Side-chain changes in an antibody Fv directed at a cupin barrel protein

The target was the Cupin 2 conserved barrel domain protein from Methanosphaerula palustris.

Target sequence: MIYDTATSPYIRVMDNSLLCELIHPGKTQDDIKIRYRLAHVFVLKGESTLPRLLKNSAEVYYMIRGQGLMHIDEQADSIDAGQAVVIPAGSVQFISNTGEKDLEFLAIVDPMWDKADEICIPCNR

Starting heavy and light chains, each numbered sequentially: VH: QVQLKQSGPGLVQPGGSLSITCTVSGFSLTNYDVHWVRQSPGKGLEWLGVIESDGKTEYNTPFTSRLSINKDNSKSQVFFKMNSLQSNDTAIYYCARGGLGDPQLFKYWGQGTLVTVSA VL: DIQMTQSPVILSVSPGERVSFSCRASQSVSSFLHWYQQRTNGSPRLLIKYVDILMSGIPSRFSGSGSGTDFTLSINSVESEDIADYYCQQTYEDQITFGAGTKLELK

In silico complex, binder last:
Amino acid sequence: MIYDTATSPYIRVMDNSLLCELIHPGKTQDDIKIRYRLAHVFVLKGESTLPRLLKNSAEVYYMIRGQGLMHIDEQADSIDAGQAVVIPAGSVQFISNTGEKDLEFLAIVDPMWDKADEICIPCNR
Amino acid sequence: QVQLKQSGPGLVQPGGSLSITCTVSGFSLTNYDVHWVRQSPGKGLEWLGVIESDGKTEYNTPFTSRLSINKDNSKSQVFFKMNSLQSNDTAIYYCARGGLGDPQLFKYWGQGTLVTVSA
Amino acid sequence: DIQMTQSPVILSVSPGERVSFSCRASQSVSSFLHWYQQRTNGSPRLLIKYVDILMSGIPSRFSGSGSGTDFTLSINSVESEDIADYYCQQTYEDQITFGAGTKLELK
């Protein structure tokens, strides 16, 4: 099965990013043996995601285009196209677009993303 | 290395004023919030207020009329002032730094300032 | 404001015993409940965030549970270094509140 961002919607999600969910094993009738969620994400120029954590899932960002500042707990590091970052379960994280273009990346959540697992720190109040 | 160092102990007469300076190092006051929390027998920890990285303040409701928090970013100093102290204001007063993405959680604390209000 | 009630006021236990600390909120705080430890003459130390996430460096004998209004901190085998006061904190509202604390002491 081929999944295509050209035919799937981008939506503004809780953390303020634009996200296209490409593959979620829990939302398909097919028996996909993978256990992670794959999404394609934009953070627009001048924007940042809101701080959030996943209690039980790790997250991987693979940067396709643009420049960002990745915040994980108390650490902040530059991240560029071709780089990947692992965000451990329980870590507070957000990413800022520090470049002149939209920041574009894949987001993998393993085990697959579940709404009940997510705490958006400024959103849930 | 993150540190918050507080000015020394105070003795205040009833009706008097309290001033504490919290001098920070290892982080910038333009990036982090600094909170004030006091500790008294019987009440434990009590949140008093915050000065945010952008300079906005919020105070615990019962203290709004007598509490003022200010800062000087260039000197890395936060200033706590409370007026009209009474005996039940006797406590250890702390400054504490909020987290980067969770600014209401306090991983780093000052050493505390003992304040005694006596007749 | 959200009131946080801790019980009991004092826990007296022998080394190696399991202990539990109770924290109750006057209204739901969702998962915005955190625990601090304070040893004699020390400043508070953030122990657990968001109910059950241990801070780095906190021993695995500590755990948290609960949701909404009823929360528990547990130590599955008490050590002498655990003698301290323990406080819960809610951050569901901007008006942050703490419980009055529970003192852990050895018999």
């Amino acid at each position: 099965m081929i999944y295509d961002t050209a035919t799937s919607p981008y939506i503004r999600v809780m953390d303020n990013s634009l996200l296209c969910e490409l593959i979620h094993p829990g939302k398909t009738q097919d028996d996909i043996k993978i256990r992670y969620r794959l999404a394609h994400v934009f953070v627009l120029k001048g924007e940042s995601t809101l701080p959030r954590l996943l209690k039980n899932s790790a997250e991987v960002y693979y940067m396709i285009r643009g420049q960002g500042l990745m915040h994980i707990d108390e650490q902040a590091d530059s991240i560029d196209a071709g780089q990947a970052v692992v965000i451990p379960a329980g870590s507070v994280q957000f990413i800022s677009n520090t470049g002149e273009k939209d920041l574009e990346f894949l987001a993998i959540v393993d085990p697959m993303w579940d709404k009940a697992d997510e705490i958006c720190i400024p959103c849930n109040r | 290395q993150v540190q918050l160092k507080q000015s020394g102990p105070g003795l205040v007469q009833p009706g008097g004023s309290l001033s504490i300076t919290c001098t920070v190092s290892g982080f910038s006051l333009t990036n982090y919030d600094v909170h004030w929390v006091r500790q008294s027998p019987g009440k434990g920890l009590e949140w008093l207020g915050v000065i945010e990285s952008d300079g906005k303040t919020e105070y615990n409701t019962p203290f709004t009329s007598r509490l003022s928090i200010n800062k000087d970013n260039s000197k890395s100093q936060v200033f706590f002032k409370m007026n009209s102290l009474q005996s039940n204001d006797t406590a250890i007063y702390y400054c504490a730094r909020g987290g980067l993405g969770d600014p209401q959680l306090f991983k780093y604390w000052g050493q505390g300032t003992l304040v005694t209000v006596s007749a | 404001d959200i009131q946080m009630t801790q019980s009991p006021v004092i826990l007296s236990v022998s080394p190696g015993e399991r202990v539990s600390f109770s924290c109750r909120a006057s209204q739901s705080v969702s998962s915005f409940l955190h625990w601090y430890q304070q040893r004699t003459n020390g400043s508070p130390r953030l122990l657990i965030k968001y109910v059950d996430i241990l801070m780095s460096g906190i021993p695995s004998r500590f755990s948290g549970s609960g949701s909404g209004t009823d929360f528990t901190l547990s130590i599955n085998s008490v050590e002498s270094e655990d003698i301290a006061d323990y406080y819960c904190q809610q951050t569901y509202e901007d008006q942050i509140t703490f419980g009055a604390g529970t003192k852990l002491e050895l018999k």

All structures and binding effects described here were predicted, and none came from measurement.

The first variant changed F to Y at position 32, I to V at position 53 and Y to W at position 92, all in the light chain. It was predicted to reduce binding, and the starting design remained the running best. F32 had rested against target I119, I121, N124 and R125. Tyrosine gained a hydrogen bond to the backbone of target C120 but kept only I119 from that group. V53 traded target L53 for K55, and W92 lost a faint contact with target N124 and R125. Poorer hydrophobic packing may have outweighed the new bond, although no single change could be blamed.

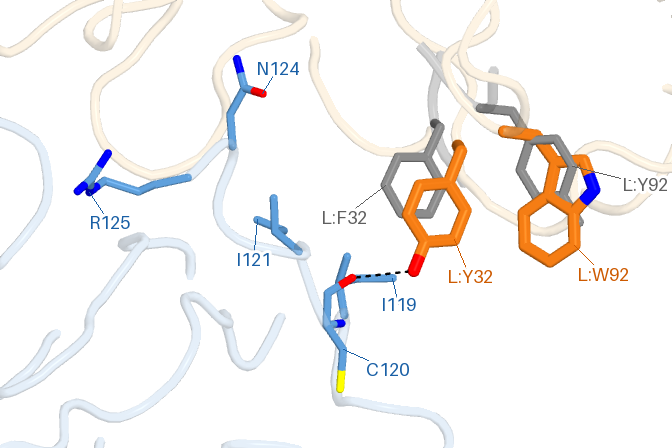
Light F to Y at 32 and Y to W at 92 near target I119, C120, I121 and R125, with old side chains gray, new ones orange and target residues blue. Each close-up shows one of several predicted models, with close polar atoms joined by dashes; the description keeps to bonds found in a majority of the models.

The second variant changed light F to Y at position 32, D to K at position 52 and Y to K at position 92. With these in place, the binder was expected to bind far worse, and no reliable complex emerged. D52 had formed a salt bridge with target K55, and Y92 had lain beside target R125. Both lysines would therefore have faced positive charges, a plausible but unisolated cause.

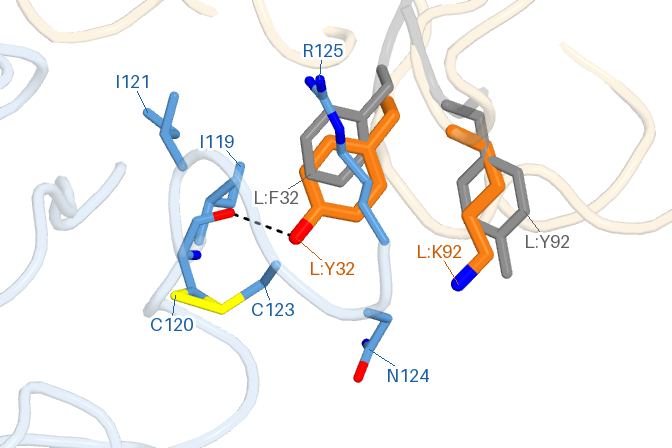
Light F to Y at 32 and Y to K at 92 beside target I119, I121, N124 and R125.

Changing heavy G to D at position 99, light Y to D at position 50 and light D to N at position 52 was predicted to be highly unfavorable. The binder could not be placed with confidence. Y50 had covered target L53, I119 and I121 and made a backbone hydrogen bond with K55, and a short, charged aspartate suits such a nonpolar surface poorly. N52 also lacked the charge for a salt bridge, while D99 put an acid near target E74. Any of these could have contributed.

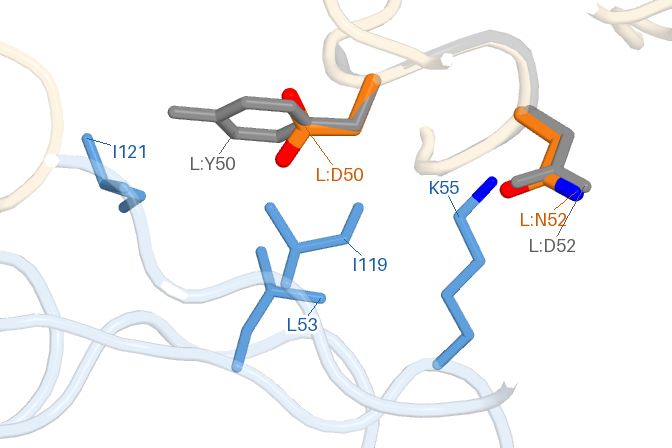
Light Y to D at 50 and D to N at 52, superimposed on the earlier complex, with target L53, K55, I119 and I121.

The modelled effect of heavy R to P at position 97 was weaker engagement than in the running best. Arginine, in CDR-H3, had formed a salt bridge with target E74, whereas proline made no lasting contact. The lost charge pair was the simplest explanation, though proline may also have distorted the loop.

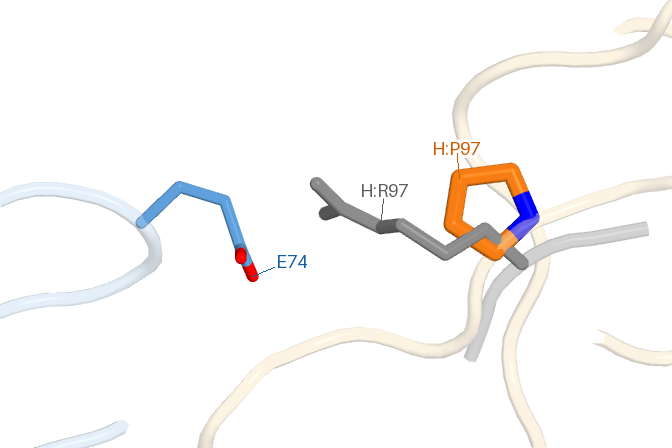
Heavy R to P at 97 beside target E74.

The next variant changed heavy K to S at position 56, heavy L to A at position 100 and light S to Q at position 31. The prediction was enhanced binding, and it became the running best. Light S31 had only grazed target K55 and I119, but the longer glutamine hydrogen-bonded to the first and lay against the second. Heavy A100 gave up leucine's contact with target F94 while keeping the backbone hydrogen bond to E74. Neither residue at heavy 56 held a contact. Q31 offered the most visible explanation, but was never tested alone.

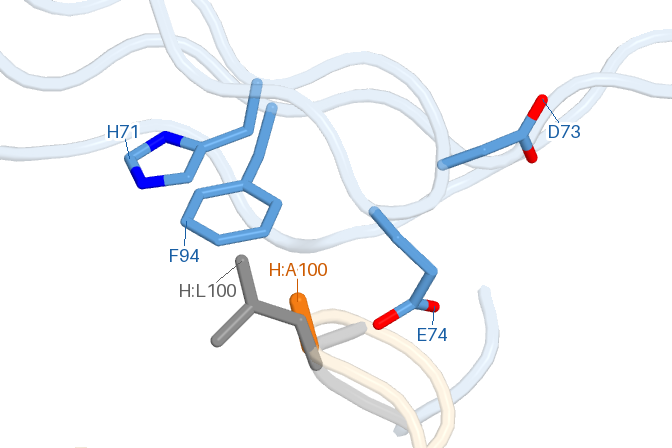
Heavy L to A at 100 near target H71, D73, E74 and F94.

With E changed to D at heavy position 58, the binder was expected to bind about as well as before. Neither acid engaged the target from this CDR-H2 site, and the change was not kept.

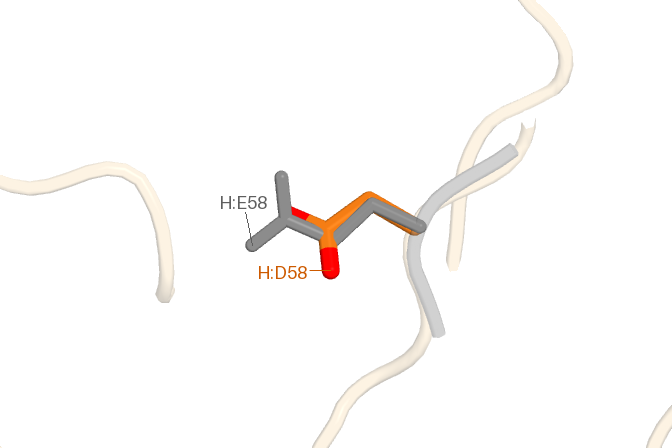
Heavy E to D at 58, with no target residue near enough to show.

Changing G to K at heavy position 101 was strongly unfavorable for predicted binding. Glycine had sat lightly against target P51, V92, F94 and I121, and with lysine no dependable complex was obtained. This nonpolar surface probably left little room for a long side chain, and the loop may have needed glycine's flexibility.

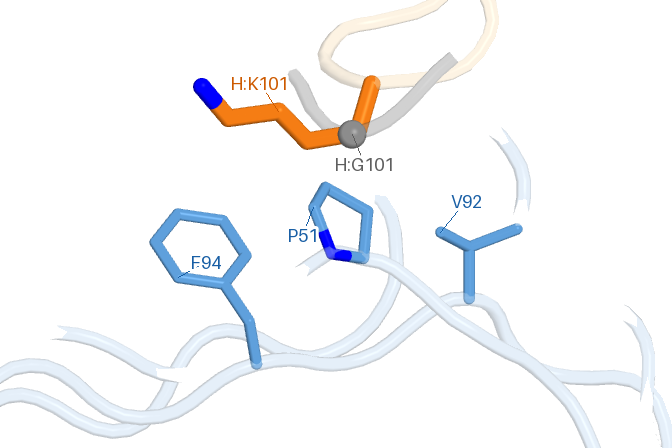
Heavy G to K at 101 facing target P51, V92 and F94.

For light S to E at position 30, computed engagement improved, and this variant became the running best. The contacts did not explain the gain, since neither residue touched the target persistently. Longer-range attraction between this CDR-L1 glutamate and nearby target R125 was one possibility.

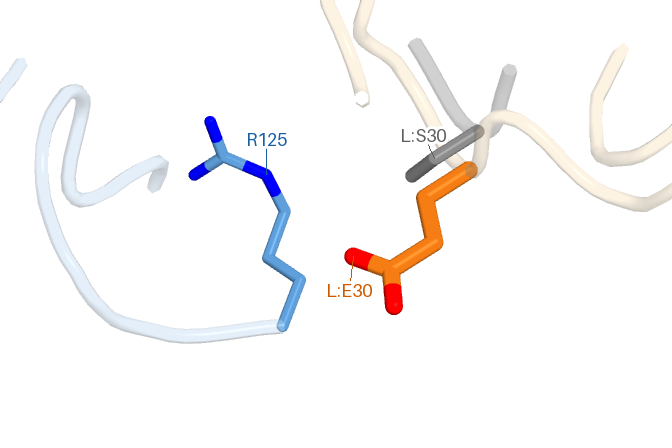
Light S to E at 30 near target R125.

Another variant changed heavy G to Y at position 99, light Q to M at position 31 and light D to E at position 52. It was predicted to reduce binding greatly. Methionine lost glutamine's hydrogen bond to target K55 and only brushed I119, and the backbone hydrogen bond between light Y50 and target K55 also disappeared. E52 kept the salt bridge, while Y99, like glycine, scarcely met target E74. Light T91 gained a backbone hydrogen bond with target R125, and heavy D102 no longer crowded the like charge of target E74, but these did not compensate. Disruption around target K55 seemed a likely contributor, although the three changes were not separated.

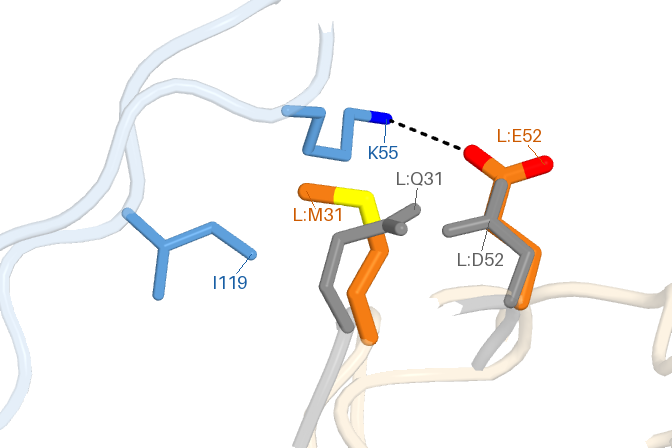
Light Q to M at 31 and D to E at 52 beside target K55 and I119.

With Q changed to H at light position 95, modelled binding stayed about the same, and the change was set aside. Neither residue held the target. The backbone hydrogen bond from heavy A100 to target E74 vanished, suggesting that it was not essential.

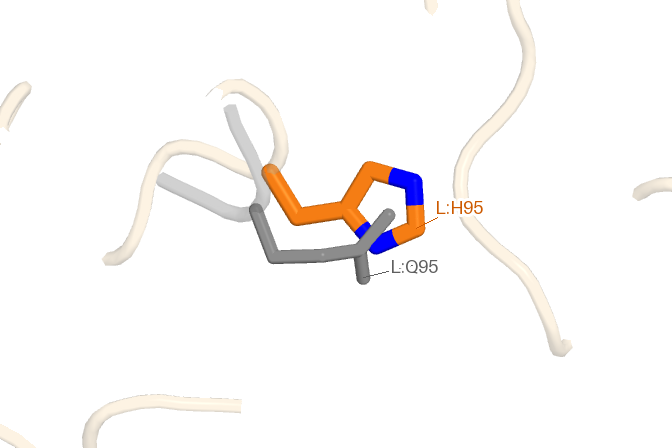
Light Q to H at 95, with no target residue in range.

Changing Y to F at heavy position 32 was predicted to be neutral and was not adopted. Both rings only skimmed target E74, so the hydroxyl apparently mattered little. The close approach of heavy D102 to target E74 was relieved without evident benefit.

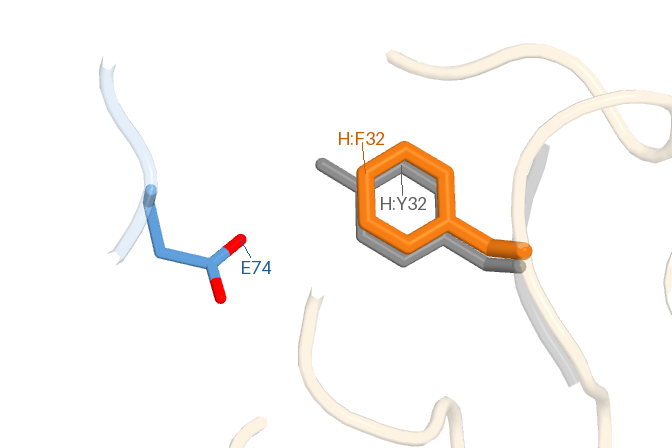
Heavy Y to F at 32 near target E74.

The predicted effect of heavy G to F at position 101 was sharply reduced engagement, with no trustworthy placement of the binder. A hydrophobic ring thus fared as poorly as lysine opposite target P51, V92 and F94. This pointed to limited space or backbone requirements, rather than charge alone.

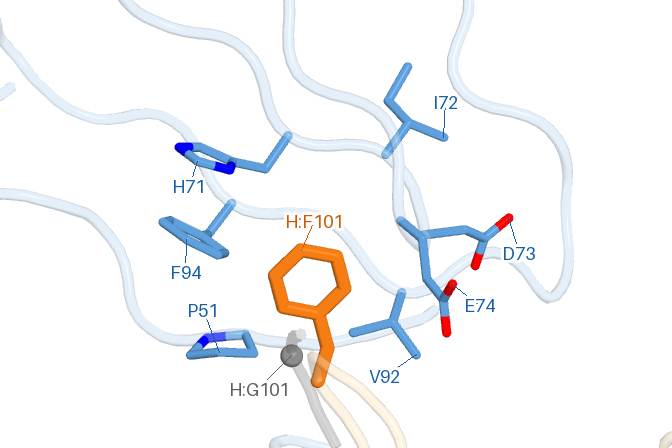
Heavy G to F at 101 among target P51, H71, E74, V92 and F94.

A further variant changed heavy Y to F at position 32, heavy S to D at position 53 and light Q to H at position 95. Predicted binding was essentially unchanged, and the running best stood. F32 remained at the fringe of target E74, and the other two sites made no stable contact before or after. Heavy D102 again escaped its like-charge contact to no clear advantage.

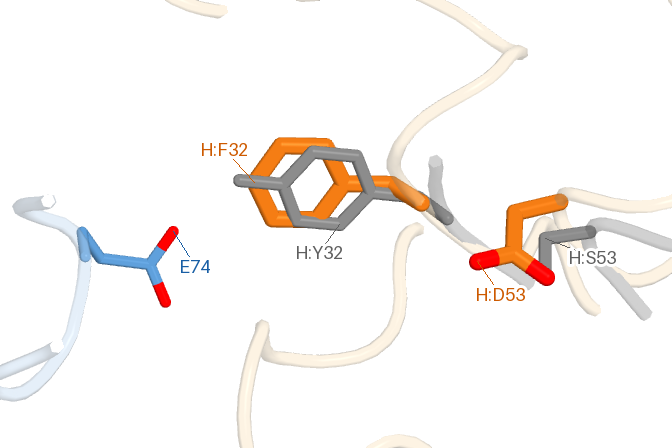
Heavy Y to F at 32 and S to D at 53, shown with target E74.

With heavy E to D at position 58, light E to S at position 93 and light Q to H at position 95, the binder was expected to match the running best, which was retained. None of these sites engaged the target in either form. The backbone hydrogen bond of heavy A100 was again lost without apparent cost.

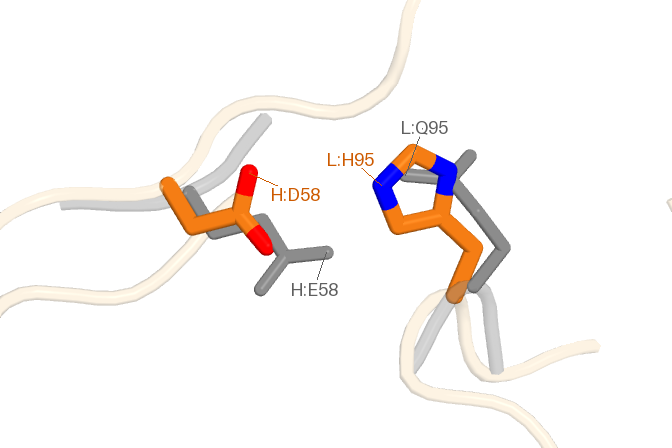
Heavy E to D at 58 and light Q to H at 95, with no target residue close enough to appear.

The best design overall carried heavy K to S at position 56 and L to A at position 100, with light S to E at position 30 and S to Q at position 31. It was predicted to bind better than the starting design, through a confidently modelled interface.

Final sequences: VH: QVQLKQSGPGLVQPGGSLSITCTVSGFSLTNYDVHWVRQSPGKGLEWLGVIESDGSTEYNTPFTSRLSINKDNSKSQVFFKMNSLQSNDTAIYYCARGGAGDPQLFKYWGQGTLVTVSA VL: DIQMTQSPVILSVSPGERVSFSCRASQSVEQFLHWYQQRTNGSPRLLIKYVDILMSGIPSRFSGSGSGTDFTLSINSVESEDIADYYCQQTYEDQITFGAGTKLELK

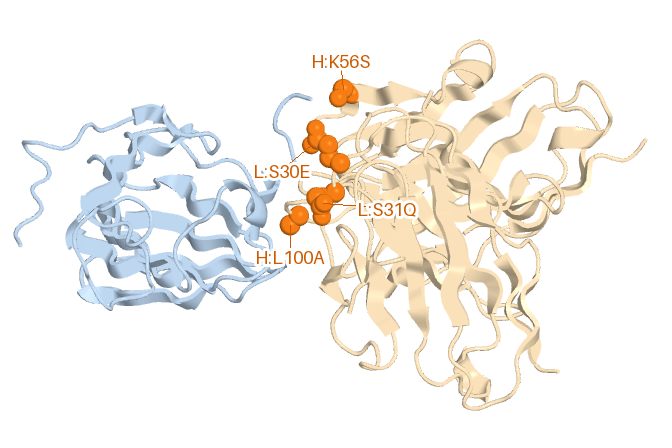
The final complex, with the target pale blue, the binder pale orange and side chains differing from the start as orange spheres.

Taken together, the predictions favored a hydrophobic center bordered by complementary charges. Light F32, Y50 and I53 together covered target L53, I119 and I121, while light Y92 met target R125. Around them, heavy R97 paired with target E74, light K49 with target D73, and light D52 with target K55, which also hydrogen-bonded to light Q31. The models preferred glycine at heavy 101 and glutamate over serine at light 30, and tolerated alanine at heavy 100. They disfavored bulk at heavy 101 and proline at heavy 97. Less certainly, because the changes came in groups, they argued against an acid at light 50, lysines facing target K55 and R125, and loss of the hydrogen-bonding side chain at light 31.